The target is the ribosomal processing cysteine protease Prp from Erysipelotrichaceae.

Target sequence: MIYVYLNQKDRQIGSVKITGHADSTTETLDLVCAEVSAVSVGILNAIDTLCEGSCLIQMESGFVSIEVQSNSDTLQIILKTLVIQLETIINTNKKYIKMIRREV

Starting nanobody, numbered sequentially along the chain: QVKLEESGGGLVQAGGSLRLSCAASGRTFGIVITGWFRQTPGKERELVAAIYSLFGSTHYADSVKGRFTISRDNAKSTVYLQMNSLKPEDTAVYYCAALSYPRLREYWGPGTQVTVSS

This is the structural model for those sequences.
Amino acid sequence: MIYVYLNQKDRQIGSVKITGHADSTTETLDLVCAEVSAVSVGILNAIDTLCEGSCLIQMESGFVSIEVQSNSDTLQIILKTLVIQLETIINTNKKYIKMIRREV
Amino acid sequence: QVKLEESGGGLVQAGGSLRLSCAASGRTFGIVITGWFRQTPGKERELVAAIYSLFGSTHYADSVKGRFTISRDNAKSTVYLQMNSLKPEDTAVYYCAALSYPRLREYWGPGTQVTVSS
């Protein structure tokens, strides 16, 4: 099961955290894990390219964390795009991935 | 600055097995993909197998599916390629490569020779 933790305040994203265990015993779970991994890597590269230094980023096995340090309109568009992409994956894979939203 | 070092190559008879290791050192946090490539003289490097760091999702070239398995040991910062049912066509220099955040920089090991004799 993959969990997406989204912290927001006044419709501004403060953090996105993705966690879970990739058990390779299920081909559908492997596919969802690959999709989430590709989207995450792409967004990390977009943040670094377009909004360098704006986020504290941690990436480890089973965990990626993006925490806003220096907000901007450009960064919020990138982060909202990530959330939209993750929601697209969730809509067809509800057994494998969930989003947990928190207003801070 | 990531440094990769392959080991486990050598000479093996057709039908045999080898396990390659790719040890990563330096600033290994930020590695997002690790892969094995192979190259024969006069040909371009080809992807053999890859693994994502986030969830361990894998990809294999069609020519090695069912025979090769990529895996990882996160505690050792090491990625493995288990090669079973080896064929003479698998003879190549095998390279470990990693893509690392930020900017998806490429890092390559020096390569290890695998020779499969009939």

Every gain, loss or lack of change described here, like every structure, is a computational estimate and has not been measured.

The first variant carries Tyr101Trp, in the nanobody's CDR3. The tyrosine rests against the target's Leu44, Asp48 and Ile57. Predicted affinity is about the same after the swap, so the starting design remains the parent, the running best on which the next variant is built. The tryptophan keeps Leu44 and Ile57 and adds a hydrogen bond to the Leu44 backbone, but gives up Asp48. Either aromatic ring seems able to cover this partly hydrophobic patch.

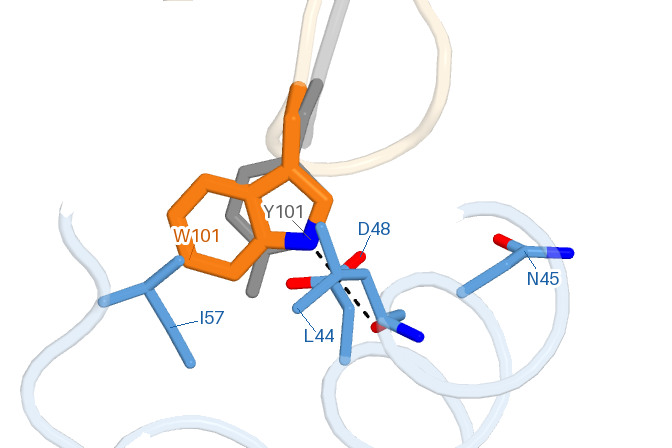
Tyr101Trp beside Leu44, Asn45, Asp48 and Ile57, with the old side chain in gray, the new one in orange and the target's residues in blue. Here and below, any dashes link polar atoms that lie close in one sampled model; the text follows the consensus of the predictions, so the two can differ.

Leu104Gln changes another CDR3 residue, one that lies against Asn45 on a target helix. The modelled interaction is essentially unchanged, and the mutation is not kept. Glutamine leans on Asn45 just as leucine does, while over in CDR2 the nanobody's Ser57 picks up a contact with target Cys33. With a polar amide for a partner, position 104 apparently has no strict need for a hydrophobic side chain.

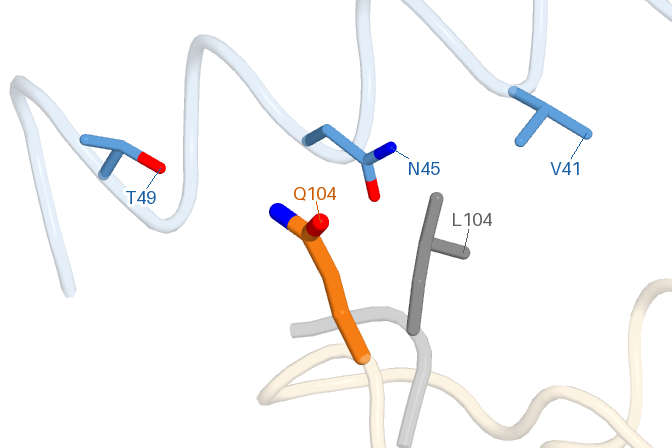
Leu104Gln with target residues Val41, Asn45 and Thr49.

Leu54His moves to CDR2. The leucine sits against the target's Gly62, Phe63 and Val64, where a loop runs into a strand, and its backbone hydrogen-bonds to the backbone of Gly62. This mutation is predicted to destabilize the complex, and it is dropped. The model cannot place the variant with confidence, so there are no new contacts to read. One plausible reason is that a polar imidazole is a poor substitute for leucine on a largely nonpolar surface.

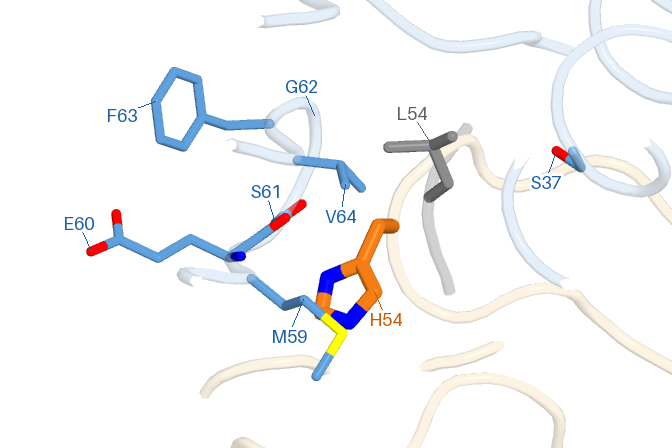
Leu54His with the target's Ser37 and the stretch from Met59 to Val64.

Phe55Val + Leu104Ile alters two loops at once. In CDR2, Phe55 reaches widely across the target, touching Ile2, Ile18, Thr19, Gly20, Ala22, Cys33, Val36 and Gly62, while Leu104 in CDR3 touches Asn45. The variant is expected to be a weaker binder than the parent and is set aside. No reliable bound arrangement emerges. Valine may be too short to reach the hydrophobic residues around the phenylalanine, but the effects of the two mutations cannot be separated.

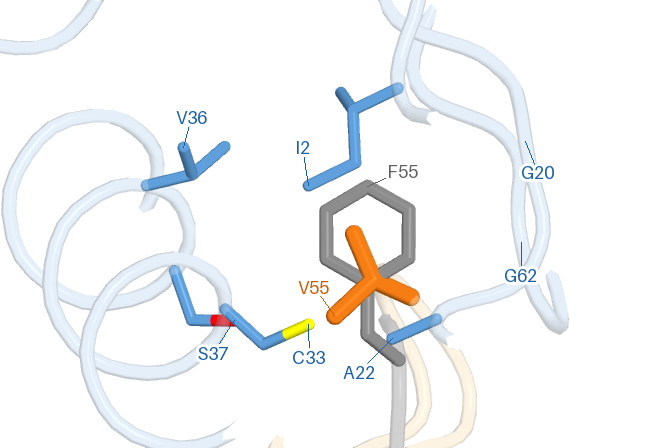
The Phe55Val half of the pair, with target residues including Ile2, Gly20, Ala22, Cys33 and Val36.

Arg103Pro replaces a CDR3 arginine that forms a salt bridge with the target's Glu52 and a hydrogen bond from its own backbone to Asp48. By the model, this variant is less likely to bind, so the arginine stays. The position of the nanobody on the target becomes uncertain. Proline has neither a positive charge nor a backbone NH, and it restricts the shape of a loop, any of which could matter beside these acidic residues.

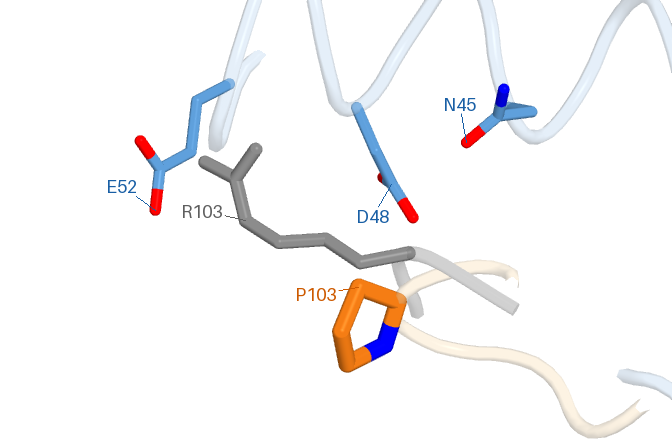
Arg103Pro near the target's Asn45, Asp48 and Glu52.

Leu54Lys puts a long, positively charged side chain in place of the leucine that lies on target Gly62, Phe63 and Val64. Predicted affinity is lower, and the parent is unchanged. The model offers no trustworthy complex to inspect. Burying a charge against nonpolar groups means stripping away its water with little in return, which may be the cost here.

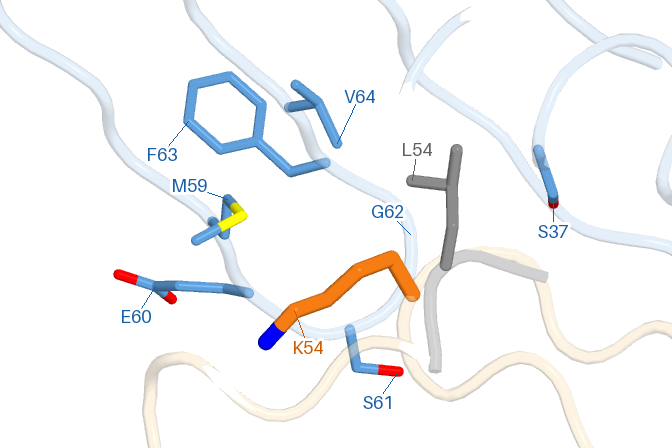
Leu54Lys with target residues Ser37, Met59, Glu60, Gly62, Phe63 and Val64.

Tyr52Trp enlarges a CDR2 ring that lies along the target helix at Ser37, Ala38 and Val41. The mutation is predicted to stabilize the complex, and this variant becomes the new parent. Tryptophan touches the same residues as tyrosine, and the nanobody's nearby Ser57 gains a hydrogen bond to the backbone of target Asp30 and a contact with Cys33. Small side chains leave this face of the helix fairly open, so the broader indole probably covers it more fully.

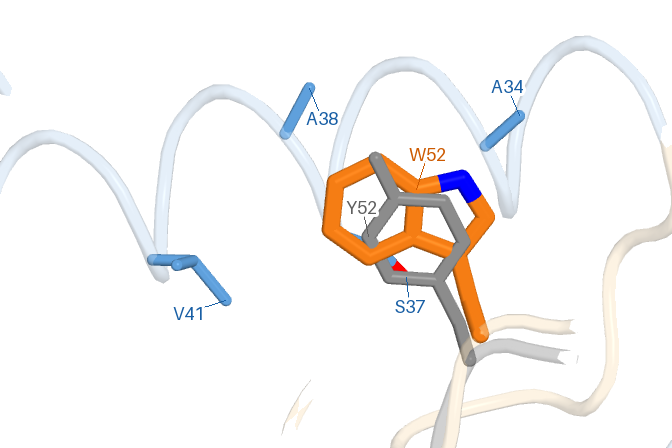
Tyr52Trp against the target's Ala34, Ser37, Ala38 and Val41.

Phe55Leu is made on the Trp52 parent. Here the phenylalanine contacts the target's Ile2, Ile18, Thr19, Gly20, Cys33, Val36 and Gly62, and forms a main-chain hydrogen bond with Ser24. The modelled interaction gets weaker, and the mutation is not carried forward. Leucine holds on to Ile2, Gly20, Cys33 and Val36 and shifts the main-chain bond to Ala22, but loses Ile18, Thr19 and Gly62. Its neighbour Leu54 also stops resting on Gly62. With the loop as it stands in this parent, the smaller side chain seems to leave part of the site unfilled.

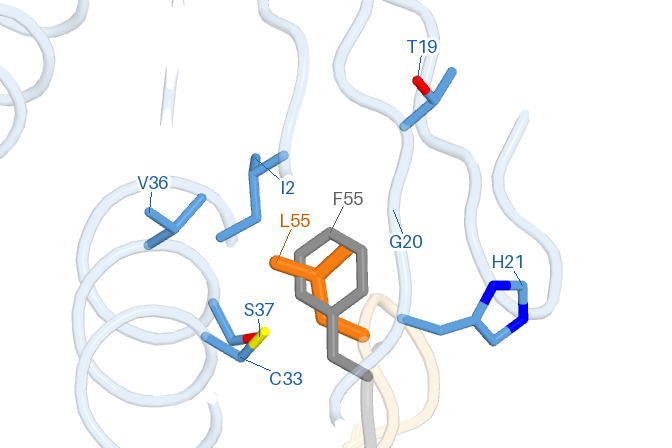
Phe55Leu among target residues including Ile2, Thr19, Gly20, Cys33 and Val36.

Phe29Arg changes a CDR1 residue that only grazes the target's Met59. Predicted affinity hardly moves, and the parent keeps its phenylalanine. Arginine is just as loosely associated with Met59, and the loss of a contact between the nanobody's Leu104 and target Val41 has no evident cost. Position 29 is probably too peripheral for even this drastic change in chemistry to register.

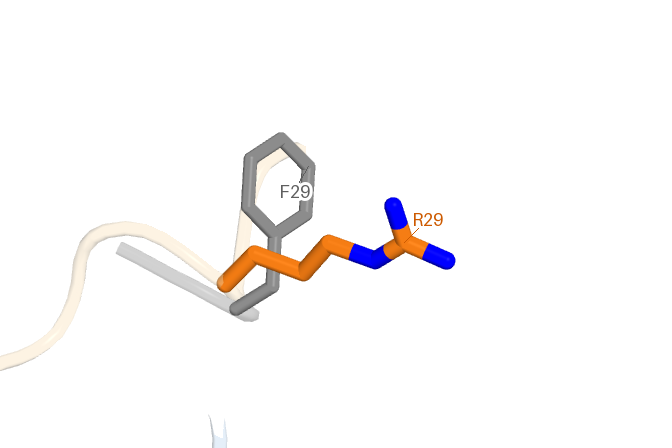
Phe29Arg, with no target residue close enough to be drawn.

Leu54His now returns on the Trp52 background, where the leucine touches target Ser37 as well as Gly62, Phe63 and Val64. The result is expected to be a weaker binder and is discarded. This time the contacts can be read: histidine keeps the backbone bond to Gly62 and the contact with Val64, but trades the rest for Met59 and Glu60. Elsewhere, the nanobody's Val32 loses target Met59 and Phe55 loses Ile2. New contacts from Phe55 to Val64, Ser57 to Asp30 and Tyr101 to Met59 evidently do not compensate. The polarity of the ring remains a likely problem.

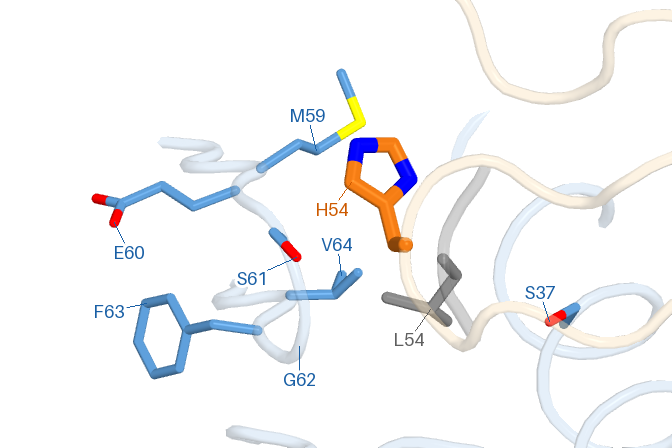
Leu54His in the Trp52 parent, with target residues including Ser37, Met59, Glu60, Gly62 and Val64.

Leu54Lys is also made on this parent, replacing the same leucine contacts with the target's Ser37, Gly62, Phe63 and Val64. Predicted affinity is far lower, so the variant goes no further. Once again the model finds no convincing way to dock it. The outcome fits the idea that this surface tolerates a buried charge poorly, whichever aromatic residue occupies position 52.

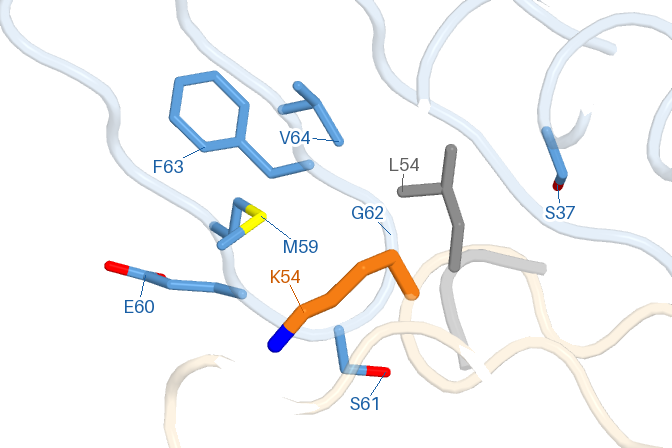
Leu54Lys in the Trp52 parent, facing the target's Ser37 and residues Met59 through Val64.

Leu54Asn swaps that leucine, with its hold on target Ser37 and Gly62 through Val64, for an uncharged amide of similar size. The change is predicted to destabilize the complex and is not adopted. Asparagine preserves the backbone bond to Gly62, but its packing is reduced to Val64. The nanobody's Phe55 leaves target Ile2 and picks up Ser37 and Val64, and Tyr101 gains Met59. Since size is roughly conserved and the backbone bond survives, the loss of hydrophobic character is the likeliest explanation.

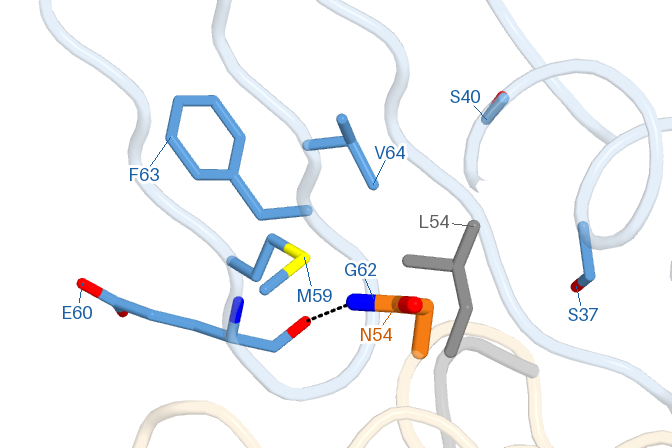
Leu54Asn with target residues including Ser37, Ser40, Gly62, Phe63 and Val64.

In Trp52Phe + Ser100Val, the tryptophan being replaced covers the target's Ser37, Ala38 and Val41, while the CDR3 serine has no lasting contact with the target. The pair makes the nanobody less likely to bind, by the model, and neither mutation is kept. Phenylalanine reaches only Ser37, valine stays out of contact, and the nanobody's Ser57 loses its bond to the backbone of target Asp30. Poorer coverage of the helix could contribute, but so could the change at position 100.

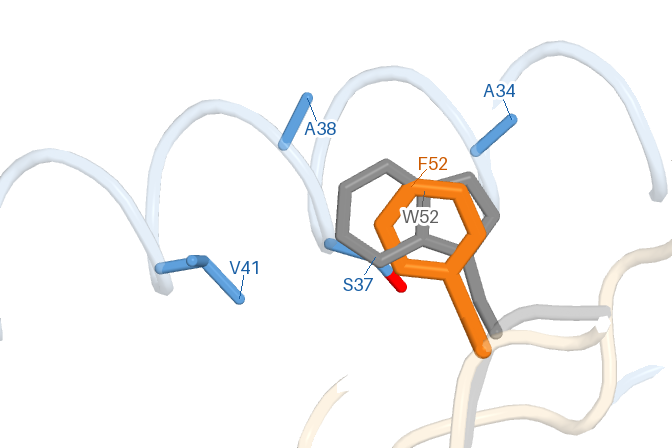
The Trp52Phe half of the pair, beside the target's Ala34, Ser37, Ala38 and Val41.

Ser57Gly removes a CDR2 side chain that hydrogen-bonds to the backbone of target Asp30 and Ala34 and sits against Cys33 and Ala34. The modelled interaction gets stronger, and the variant, with Trp52 and Gly57, takes over as the parent. Glycine only brushes these helix residues, but the loop around it rearranges. Phe55 gains packing and a backbone hydrogen bond with target Ser37, while Leu54 gains Met59 and no longer lies against Ser37, Gly62 or Phe63. The contacts alone do not account for the improvement. Glycine's small size and backbone freedom may let CDR2 settle more comfortably.

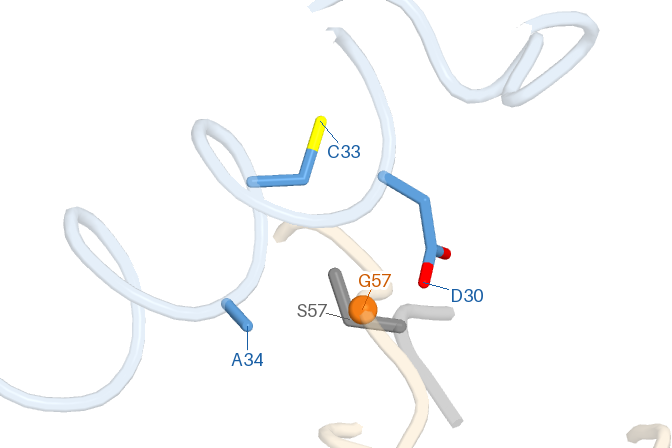
Ser57Gly next to the target's Asp30, Cys33 and Ala34.

Phe55Gln + Tyr101Trp changes both CDR2 and CDR3. In this parent, Phe55 touches the target's Ile18, Thr19, Val36, Ser37, Gly62, Phe63 and Val64, and Tyr101 touches Leu44, Asp48 and Met59. Predicted affinity is lower for the double mutant, which is left behind. Glutamine retains Ile18, Val36 and Ser37 and adds a main-chain bond to Ala22, but loses Thr19 and the Gly62 to Val64 segment. Tryptophan keeps the tyrosine's partners and adds Ile57 and a bond to the Leu44 backbone. Tyr101Trp alone is neutral in the starting design, so a polar amide in a hydrophobic site is the likelier cause, though the backgrounds differ.

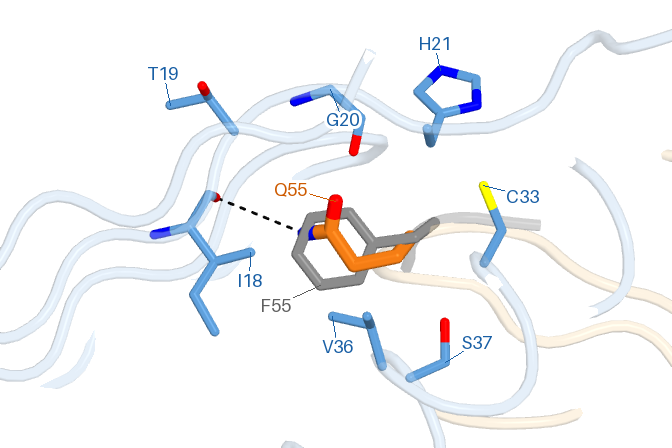
The Phe55Gln half of the pair, with target residues including Ile18, Thr19, Val36 and Ser37.

Leu54Phe + Phe55Leu exchanges two neighbouring CDR2 side chains. Leu54 currently rests on the target's Met59 and Val64, while Phe55 spans Ile18, Thr19, Val36, Ser37 and Gly62 through Val64. This variant is expected to be a stronger binder, and both mutations pass into the new parent. Phe54 lies against Met59 and Glu60 and keeps the backbone bond to Gly62, while Leu55 contacts Ile18, Ser37, Phe63 and Val64. The nanobody's Arg103 also regains its backbone bond to target Asp48. Both positions remain hydrophobic, and the ring may simply fit better beside the methionine. Phe55Leu alone is unfavorable in an earlier parent, so its acceptance here may depend on Phe54, Gly57 or both.

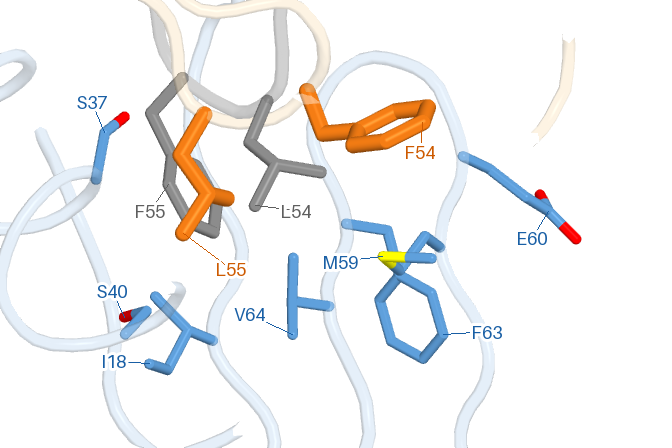
Leu54Phe + Phe55Leu with target residues including Ile18, Ser37, Met59, Glu60, Phe63 and Val64.

Ser100Val is now made by itself, at a CDR3 position where the serine makes no persistent contact with the target. It is predicted to destabilize the complex severely, and the serine stays. Valine does not engage the target either, yet the interface shifts. The nanobody's Phe54 trades target Met59 and Glu60 for Ser37 and Val64, Leu55 loses Ile18, and Val32 gains Met59. Direct contacts cannot explain the drop, but a branched side chain might distort CDR3 or its packing against the other loops. The same effect could be at work in Trp52Phe + Ser100Val.

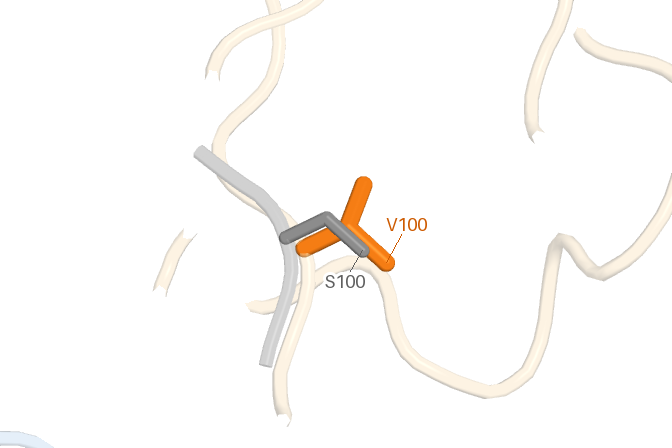
Ser100Val, with no target residue near enough to appear.

The best design overall carries Tyr52Trp + Leu54Phe + Phe55Leu + Ser57Gly, all in CDR2. Its predicted affinity is far higher than that of the starting nanobody, and the model is confident about its interface.

Final sequence: QVKLEESGGGLVQAGGSLRLSCAASGRTFGIVITGWFRQTPGKERELVAAIWSFLGGTHYADSVKGRFTISRDNAKSTVYLQMNSLKPEDTAVYYCAALSYPRLREYWGPGTQVTVSS

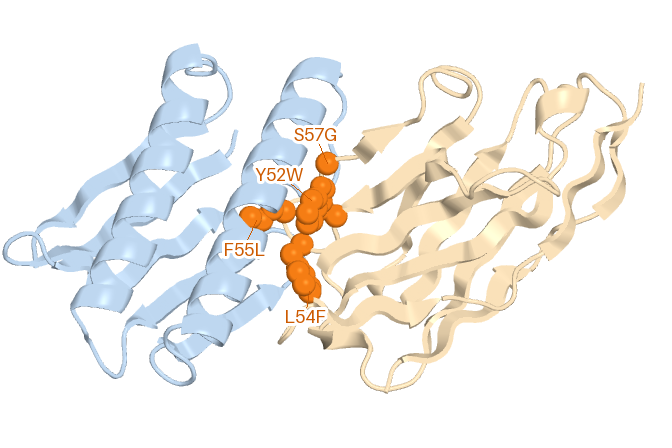
The whole final complex, with the target in pale blue, the nanobody in pale orange and the side chains that differ from the start as orange spheres.

Against this target, the predictions favor a binder whose CDR2 covers both the helix and the adjoining strands. Position 52 does best with a broad tryptophan over the target's Ala34, Ser37, Ala38 and Val41, the last of which also meets the nanobody's Val32. Positions 54 and 55 work as a hydrophobic pair, best as phenylalanine on target Met59 and Glu60 followed by leucine on Ile18, Phe63 and Val64. Glycine is preferred to serine at 57. Hydrogen bonds complete this side of the modelled interface, running from the nanobody's Phe54, Gly56, Thr58 and framework Asn74 to the target's Gly62, Ser37, Asp30 and Ser61, respectively.

In CDR3, the predictions support an aromatic residue at 101 over target Leu44, with tyrosine and tryptophan about equal, and keeping Arg103 beside Asp48. Position 104 accepts leucine or glutamine, and position 29 in CDR1 accepts phenylalanine or arginine. The changes they disfavor are polar or charged side chains at 54, proline at 103 and valine at 100, even though that position makes no steady contact with the target. Shrinking position 55 or making it polar also fares poorly in every variant that leaves leucine at 54, so those two side chains are best chosen together.